# Designing a minibinder against a Clostridium WYL domain protein

The target is a WYL domain-containing protein from Clostridium, and the sequence used may cover just one of its domains.

Target sequence: MNDGIINNRKIKIKYMDSQGNITERKIHPYGLYTYYGSNYFIGKCEERYALRQFKLVRIKEIQLLKEKFEKDNFNLSDYLKNTIGIFKDKSYKVKLKITYPYAMGFKEYSWTEDEEIEDYIEEGYIIYNATVEGKTEIIPWIMGMGTACTVLEPLELKKDIIKAYKDVLNNYK

The starting design is a 71-residue minibinder: SQSTPEIVEEMLELIAAELQGITFKASIEDDRGRSTGPATFDPDAKSGLSPARQRRRYLRAVRRMLRRAAQ

Predicted structure:
Amino acid sequence: MNDGIINNRKIKIKYMDSQGNITERKIHPYGLYTYYGSNYFIGKCEERYALRQFKLVRIKEIQLLKEKFEKDNFNLSDYLKNTIGIFKDKSYKVKLKITYPYAMGFKEYSWTEDEEIEDYIEEGYIIYNATVEGKTEIIPWIMGMGTACTVLEPLELKKDIIKAYKDVLNNYK
Amino acid sequence: SQSTPEIVEEMLELIAAELQGITFKASIEDDRGRSTGPATFDPDAKSGLSPARQRRRYLRAVRRMLRRAAQ
Repeated sequence: MNDGIINNRKIKIKYMDSQGNITERKIHPYGLYTYYGSNYFIGKCEERYALRQFKLVRIKEIQLLKEKFEKDNFNLSDYLKNTIGIFKDKSYKVKLKITYPYAMGFKEYSWTEDEEIEDYIEEGYIIYNATVEGKTEIIPWIMGMGTACTVLEPLELKKDIIKAYKDVLNNYK
Repeated sequence: SQSTPEIVEEMLELIAAELQGITFKASIEDDRGRSTGPATFDPDAKSGLSPARQRRRYLRAVRRMLRRAAQ
């Protein structure tokens, strides 16, 4: 059985920022997460000794080093909630009605391992069932589809979506 | 929680699923600090391979590197 020393190795990455600049960084990796269909990893950059997120598609080079690091206490859910505003609450099941054309993406890309899709192509929609972690992640995702996505279950999520749209409308009054 | 080699393997698989028209390199140091790569995805290489075949070749190389580094 491997111990924590073997499992905690440094990486060196070449990373492209939003301005197109490439930087080279030695990083202590802590974990991975997906947010709004993009993949990220969380690591501590040695230059700043602070945890931060790196978008995977912006990484141009990765080198797994033999050098090891001492990993600090880390809880992914707490970090996402407290530092970057992503809340990972208890998981719960959702049922969504999603109309075409948005429904095509769900047939081409899987968001969770337990998702189930019922395709009603003649009626122009799918029924999407999945287990999700936290309302803060799913609410913006649902709202991004606008009228194409209707929450069928649970009732609490439906109420949250209604409230969120009312709050948005208030911003434009 | 995940070990670094597990994190890196998952990162490289996710990146490979996203590779389109960009060059990407991955390498792994063995216990002596010697590089065991790189595994390269280079869309500008005139290989004649389809994008799917290029990605498959890259993933095979990545997995081979990870297995060697774990020994």

The site combines a largely nonpolar target surface, including P29, Y30, L32, F41 and L56, with an exposed strand running from K60 to L64. The binder lays its first helix across the surface and pairs its first strand with the target's through backbone hydrogen bonds.

Every structure and outcome here is a model's prediction, untested by experiment. Each candidate is made from the template, the best design so far, and compared with it. Mutations are always in the binder.

## 1. I28→Q

Q: Binder I28, in the first strand, packs against target L64. What does glutamine do here?

A: It is predicted to be very harmful, and the template stays. The candidate cannot be placed reliably on the target. A polar amide is probably a poor substitute for a hydrocarbon side chain against leucine.

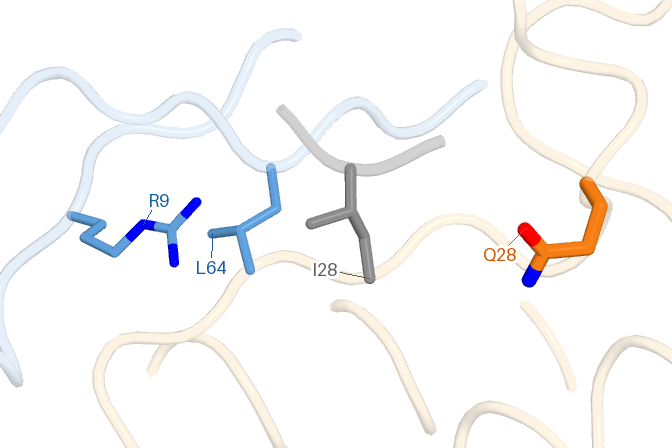
I28→Q near target R9 and L64, with the old side chain gray, the new one orange and target residues blue. Throughout, dashed lines are the polar contacts of just the one model drawn; the discussion ignores those that don't recur across predictions.

## 2. L12→P and E29→N

Q: Binder L12, in the first helix, touches target I62. Binder E29 hydrogen-bonds with target R9, Q63, L64 and K66 and rests on L65. How does this pair fare?

A: The candidate is predicted to bind worse and is dropped. Its position on the target is uncertain. Proline may disrupt the helix, and the shorter asparagine may miss target Q63, but their effects cannot be separated.

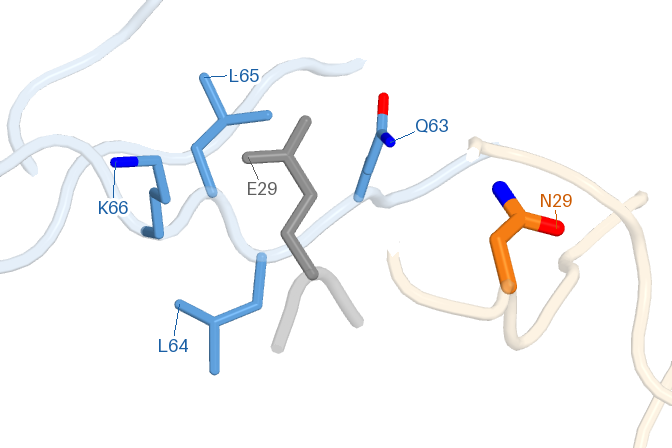
E29→N beside target Q63, L64, L65 and K66.

## 3. I7→R, E10→M and A26→M

Q: Binder I7 lies against target P29, Y30 and L32, E10 also meets target L32, and A26 grazes target I62. What follows from changing all three?

A: Together they are predicted to be damaging, so none is kept. No dependable bound arrangement emerges. Arginine's charge on a nonpolar patch is a plausible cause, though either methionine could contribute.

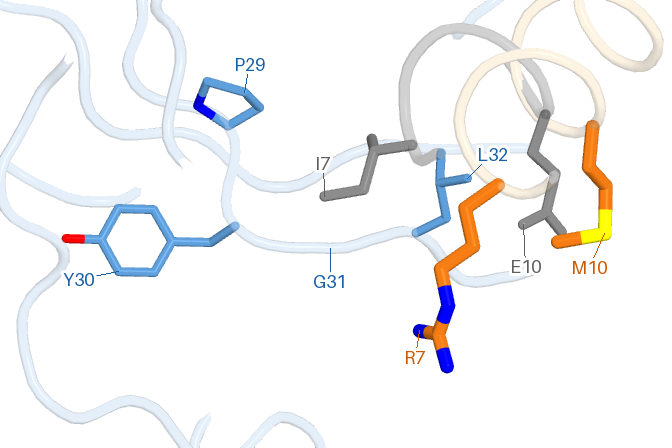
I7→R and E10→M near target P29, Y30, G31 and L32.

## 4. E10→Q and E29→V

Q: Binder E10 rests on target L32, while E29 holds the far end of the strand pairing, around target Q63 to K66. What happens when both lose their charge?

A: The modelled interface deteriorates, and the template is unchanged. The binding geometry is unresolved. Valine cannot make glutamate's side-chain hydrogen bond to target Q63, which may matter, but it is not tested alone.

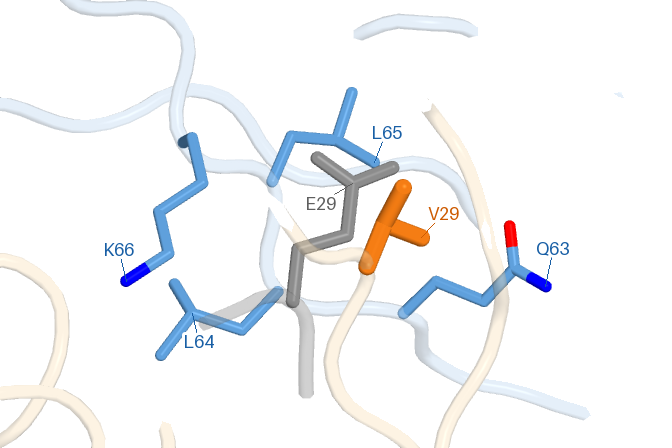
E29→V alongside target Q63, L64, L65 and K66.

## 5. S27→L

Q: Binder S27 pairs through its backbone with target I62 and L64. How does a larger, nonpolar side chain do?

A: Leucine is predicted to be harmful and is not kept. It preserves those bonds and adds packing on target Q63, while the backbone of binder A69 gains a hydrogen bond to target R9. However, binder K25 loses its backbone bond to target K60, so the strand pairing may be fraying.

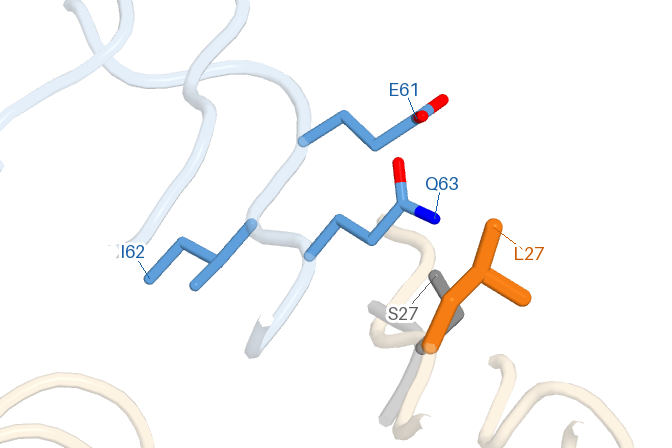
S27→L near target E61, I62 and Q63.

## 6. L14→Q, A26→L and G33→S

Q: Binder L14 packs against target N39 and L56. A26 only brushes target I62, as G33 does target K66. What is the combined effect?

A: Predicted binding is much worse, and the candidate is discarded. It has no trustworthy placement. Losing the leucine against target L56 could be responsible, but no single mutation can be blamed.

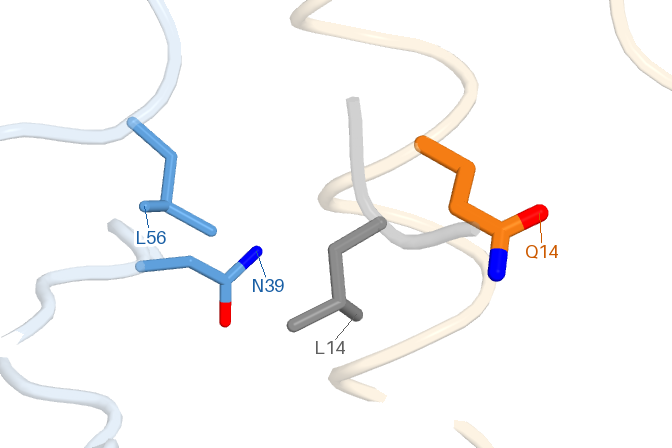
L14→Q next to target N39 and L56.

## 7. S3→D and M11→I

Q: Binder S3 touches target N7, and M11 sits among target L32, F41 and L56. What do aspartate and isoleucine change?

A: The pair is predicted to be tolerated, with about the same result, so the template stays. D3 still touches target N7. I11 keeps methionine's partners and adds target I62, and binder I15 reaches target I59. This hydrophobic cluster seems to accept either side-chain shape.

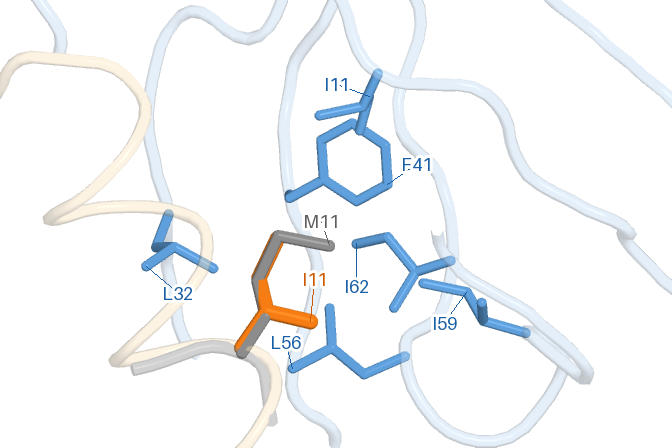
M11→I among target L32, F41, L56, I59 and I62.

## 8. L12→K

Q: Binder L12 leans from the helix onto target I62. How does lysine fare in its place?

A: It is predicted to be damaging and is set aside. The model cannot settle on a complex. Like the earlier proline, lysine removes a leucine that probably supplies useful nonpolar packing.

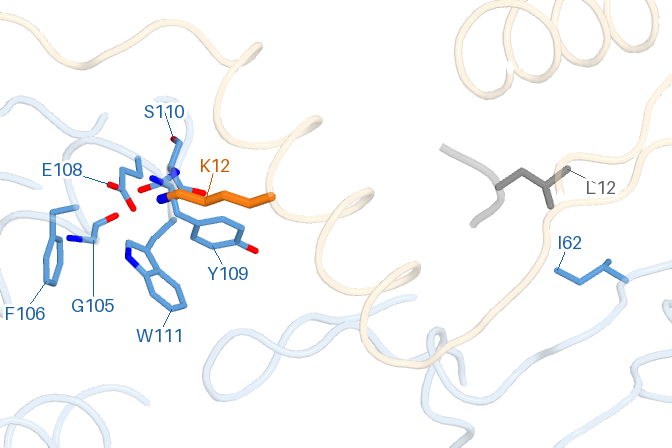
L12→K with target residues including I62, F106, Y109 and W111.

## 9. S27→E

Q: Binder S27 contributes backbone bonds to target I62 and L64. What does glutamate do here?

A: The modelled interface improves, and this candidate becomes the template. E27 keeps the backbone bonds and packs on target Q63, while binder V8 gains contact with target L64. Leucine also reaches Q63, so that contact alone cannot explain the gain. A polar side chain may better suit this face of the strand, and no loss of pairing at target K60 appears.

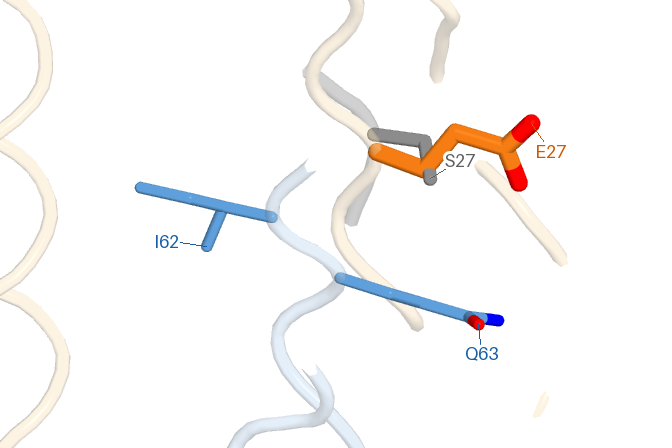
S27→E beside target I62 and Q63.

## 10. P5→D, E9→R and A26→V

Q: Binder P5 touches target N7, E9 has no lasting target contact, and A26 skims target I62. How does this combination compare?

A: It is predicted to bind far worse and is dropped. D5 forms a salt bridge with target R9, V26 packs on target I62, and binder R9 stays unengaged. Meanwhile, binder V8 loses target L64 and E27 loses target Q63. These losses may outweigh the additions, though the responsible mutation is unknown.

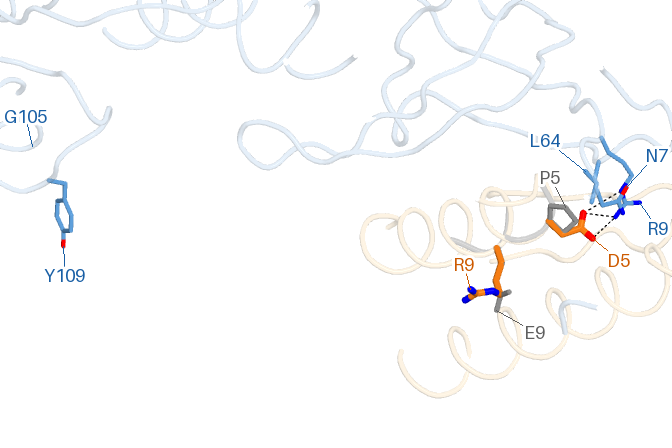
P5→D and E9→R near target N7, R9, L64, G105 and Y109.

## 11. I7→H and E10→D

Q: Binder I7 covers target P29, Y30 and L32, and E10 shares the L32 contact. What do histidine and aspartate bring?

A: The pair is predicted to be severely damaging, leaving the template in place. The bound position is uncertain. As with arginine earlier, a more polar residue at binder position 7 may suit this patch poorly, but both candidates also alter position 10.

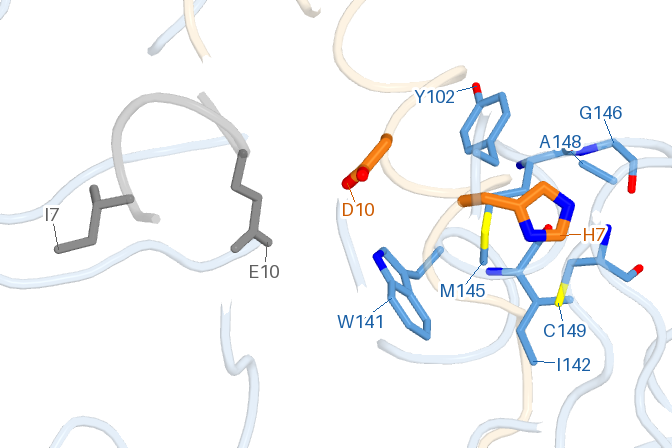
I7→H and E10→D with target residues including Y102, W141, I142 and M145.

## 12. Q20→M

Q: Binder Q20 lies in the loop after the first helix, without a persistent target contact. What does methionine do?

A: The modelled interface deteriorates sharply, and glutamine stays. No reliable complex is found. The contacts do not explain this result, although an effect on the loop's shape is possible.

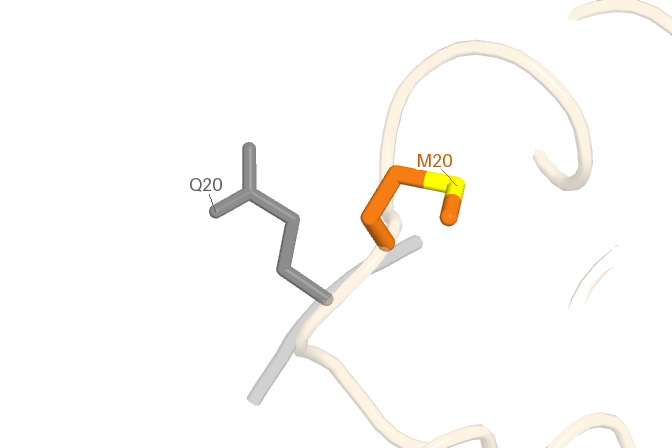
Q20→M, with no target residue close enough to be drawn.

## 13. P5→L and E18→D

Q: In the current template, binder P5 touches target N7 and E18 hydrogen-bonds to target N39. What comes of replacing both?

A: The pair is predicted to be helpful, and both join E27 in the template. L5 only grazes target L64, and D18 only grazes target V57, giving up the hydrogen bond. Such light contacts do not account for the gain, and neither mutation can take the credit alone.

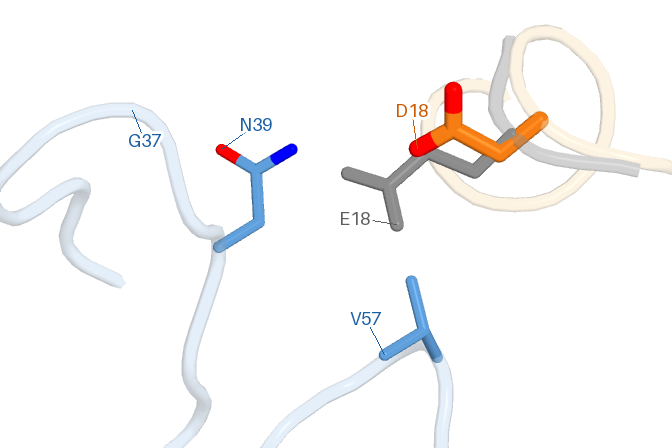
E18→D near target G37, N39 and V57.

## 14. G21→P, A26→L and P38→T

Q: Binder G21, in a loop, and P38, in the second strand, have no steady target partners. A26 lightly touches target I62. How do these mutations fare together?

A: The candidate is predicted to bind much better, and all three enter the template. P21 and T38 make no steady contact, but L26 packs on target L64. The binder shifts, and K25 takes over E27's backbone pairing with target I62 and L64.

Binder L5 now packs on target L64, and V8 and L12 on target I62. Binder T4, V8 and F24 lose target N8, L64 and I59, respectively. The new alignment probably improves nonpolar packing, perhaps helped by proline stiffening the loop. A26→L also appears in candidate 6, so it is no guarantee of a gain.

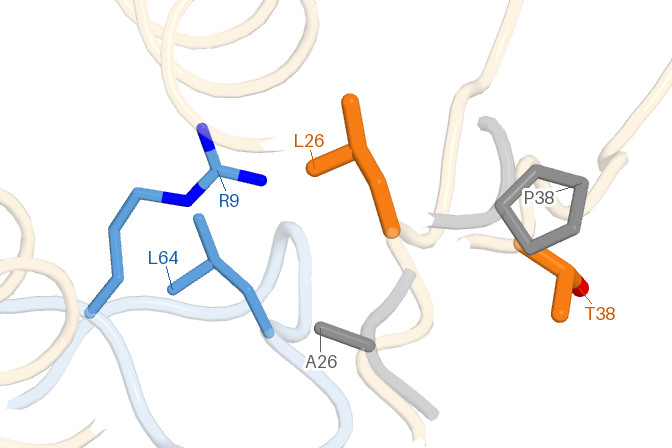
A26→L and P38→T with target R9 and L64.

## 15. F24→D

Q: Binder F24 now rests on target I62 and L64. What happens with aspartate?

A: This mutation is predicted to be very harmful and is rejected. The candidate has no dependable placement. A small, charged group probably cannot replace an aromatic ring against these hydrophobic side chains.

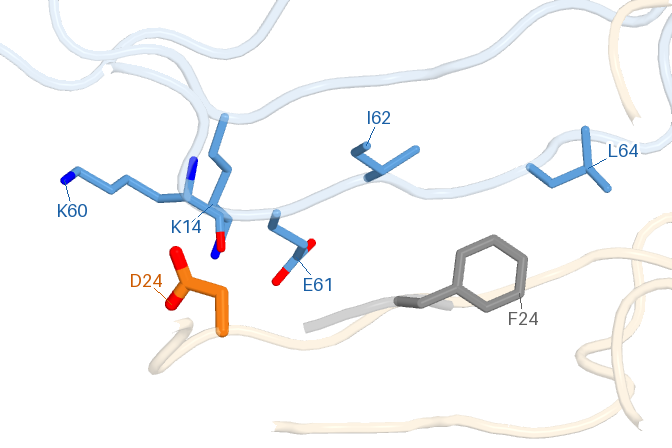
F24→D near target K14, K60, E61, I62 and L64.

## 16. L5→I and F24→Q

Q: Binder L5 packs on target L64, and F24 on target I62 and L64. How do isoleucine and glutamine compare?

A: Predicted binding is far worse, so the template stands. I5 only brushes target L64, and Q24 trades the ring's packing for a hydrogen bond to the backbone of target I59. Binder I7 gains target F41, and L26 and E27 gain target I62, but S1, Q20 and I22 lose target K71, V57 and I59, respectively. Given the aspartate result, losing the ring is the likelier cause.

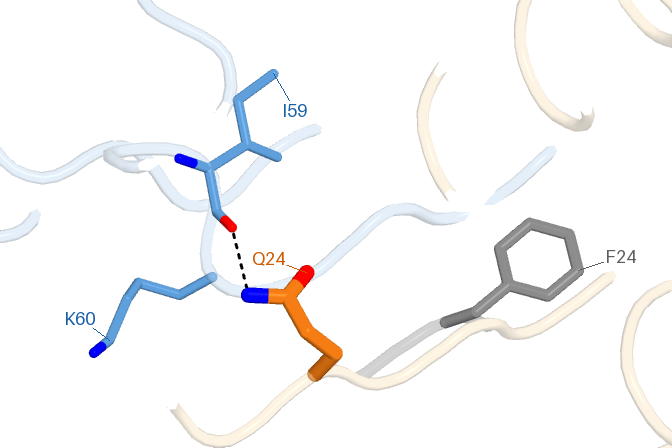
F24→Q beside target I59 and K60.

## 17. L14→M, K25→V and E29→R

Q: Binder L14 touches target N39 and L56, and E29 touches target K66. K25 pairs with target I62 and L64, packs on E61 and Q63, and forms a salt bridge with E61. What do these replacements do?

A: The modelled interface deteriorates greatly, and none is kept. M14 adds target L32, while V25 only skims target I59 and K60. The binder shifts, with R29 taking over K25's contacts, salt bridge included. Binder I7, M11 and F24 gain target F41, I59 and V57, respectively, but V8 and L12 lose target I62, and Q20 loses target V57. Moving the positive charge may favor a poorer strand alignment.

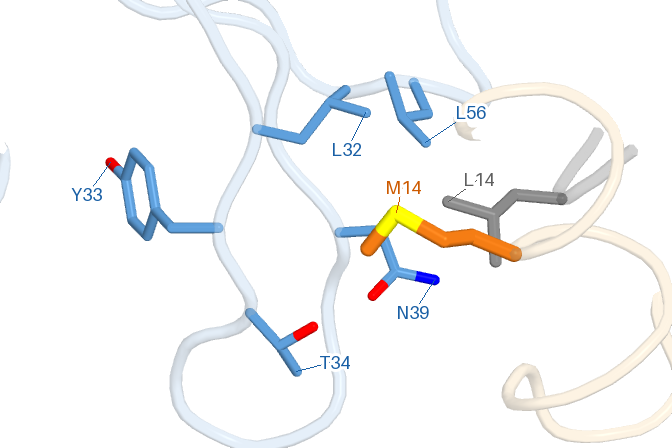
L14→M near target L32, Y33, T34, N39 and L56.

## The best design

Candidate 14 is the best overall, carrying P5→L, E18→D, G21→P, A26→L, S27→E and P38→T. It is predicted to bind far better than the starting design, with a confidently modelled interface.

Final sequence: SQSTLEIVEEMLELIAADLQPITFKLEIEDDRGRSTGTATFDPDAKSGLSPARQRRRYLRAVRRMLRRAAQ

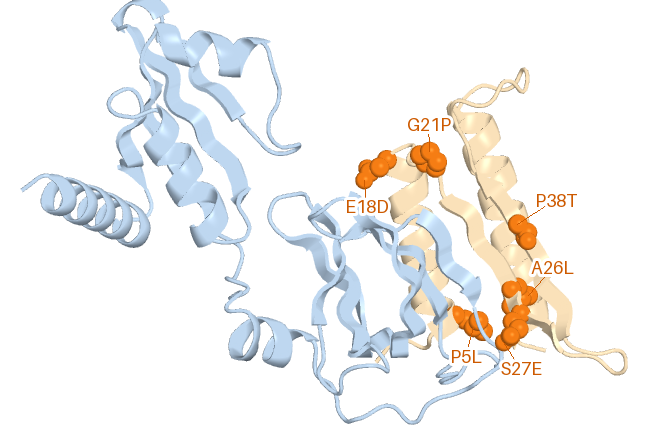
The final complex, with the target pale blue, the binder pale orange and side chains that differ from the start as orange spheres.

## What this target wants

The predictions favor a nonpolar helix face, with binder I7, M11, L14 and I15 covering the patch around target P29, Y30, L32, F41 and L56. Isoleucine appears acceptable at position 11. Target I62 and L64 are best covered by hydrophobic side chains, supplied by binder L5, V8, L12, F24 and L26.

They also favor backbone pairing through binder T23, K25 and E27, with polar side chains on that face and K25's positive charge beside target E61. Binder T4 holds on at target N7 and R9, and Q20 hydrogen-bonds to the backbone of target L56, V57 and I59.

The predictions argue against polar or charged replacements at binder positions 12 and 24, at 28 in the starting alignment and, less certainly, at 7 and 14. They also disfavor methionine at 20 and leucine at 27, both tried before the strand realigns. A new salt bridge or hydrogen bond does not rescue the candidates that lose established packing.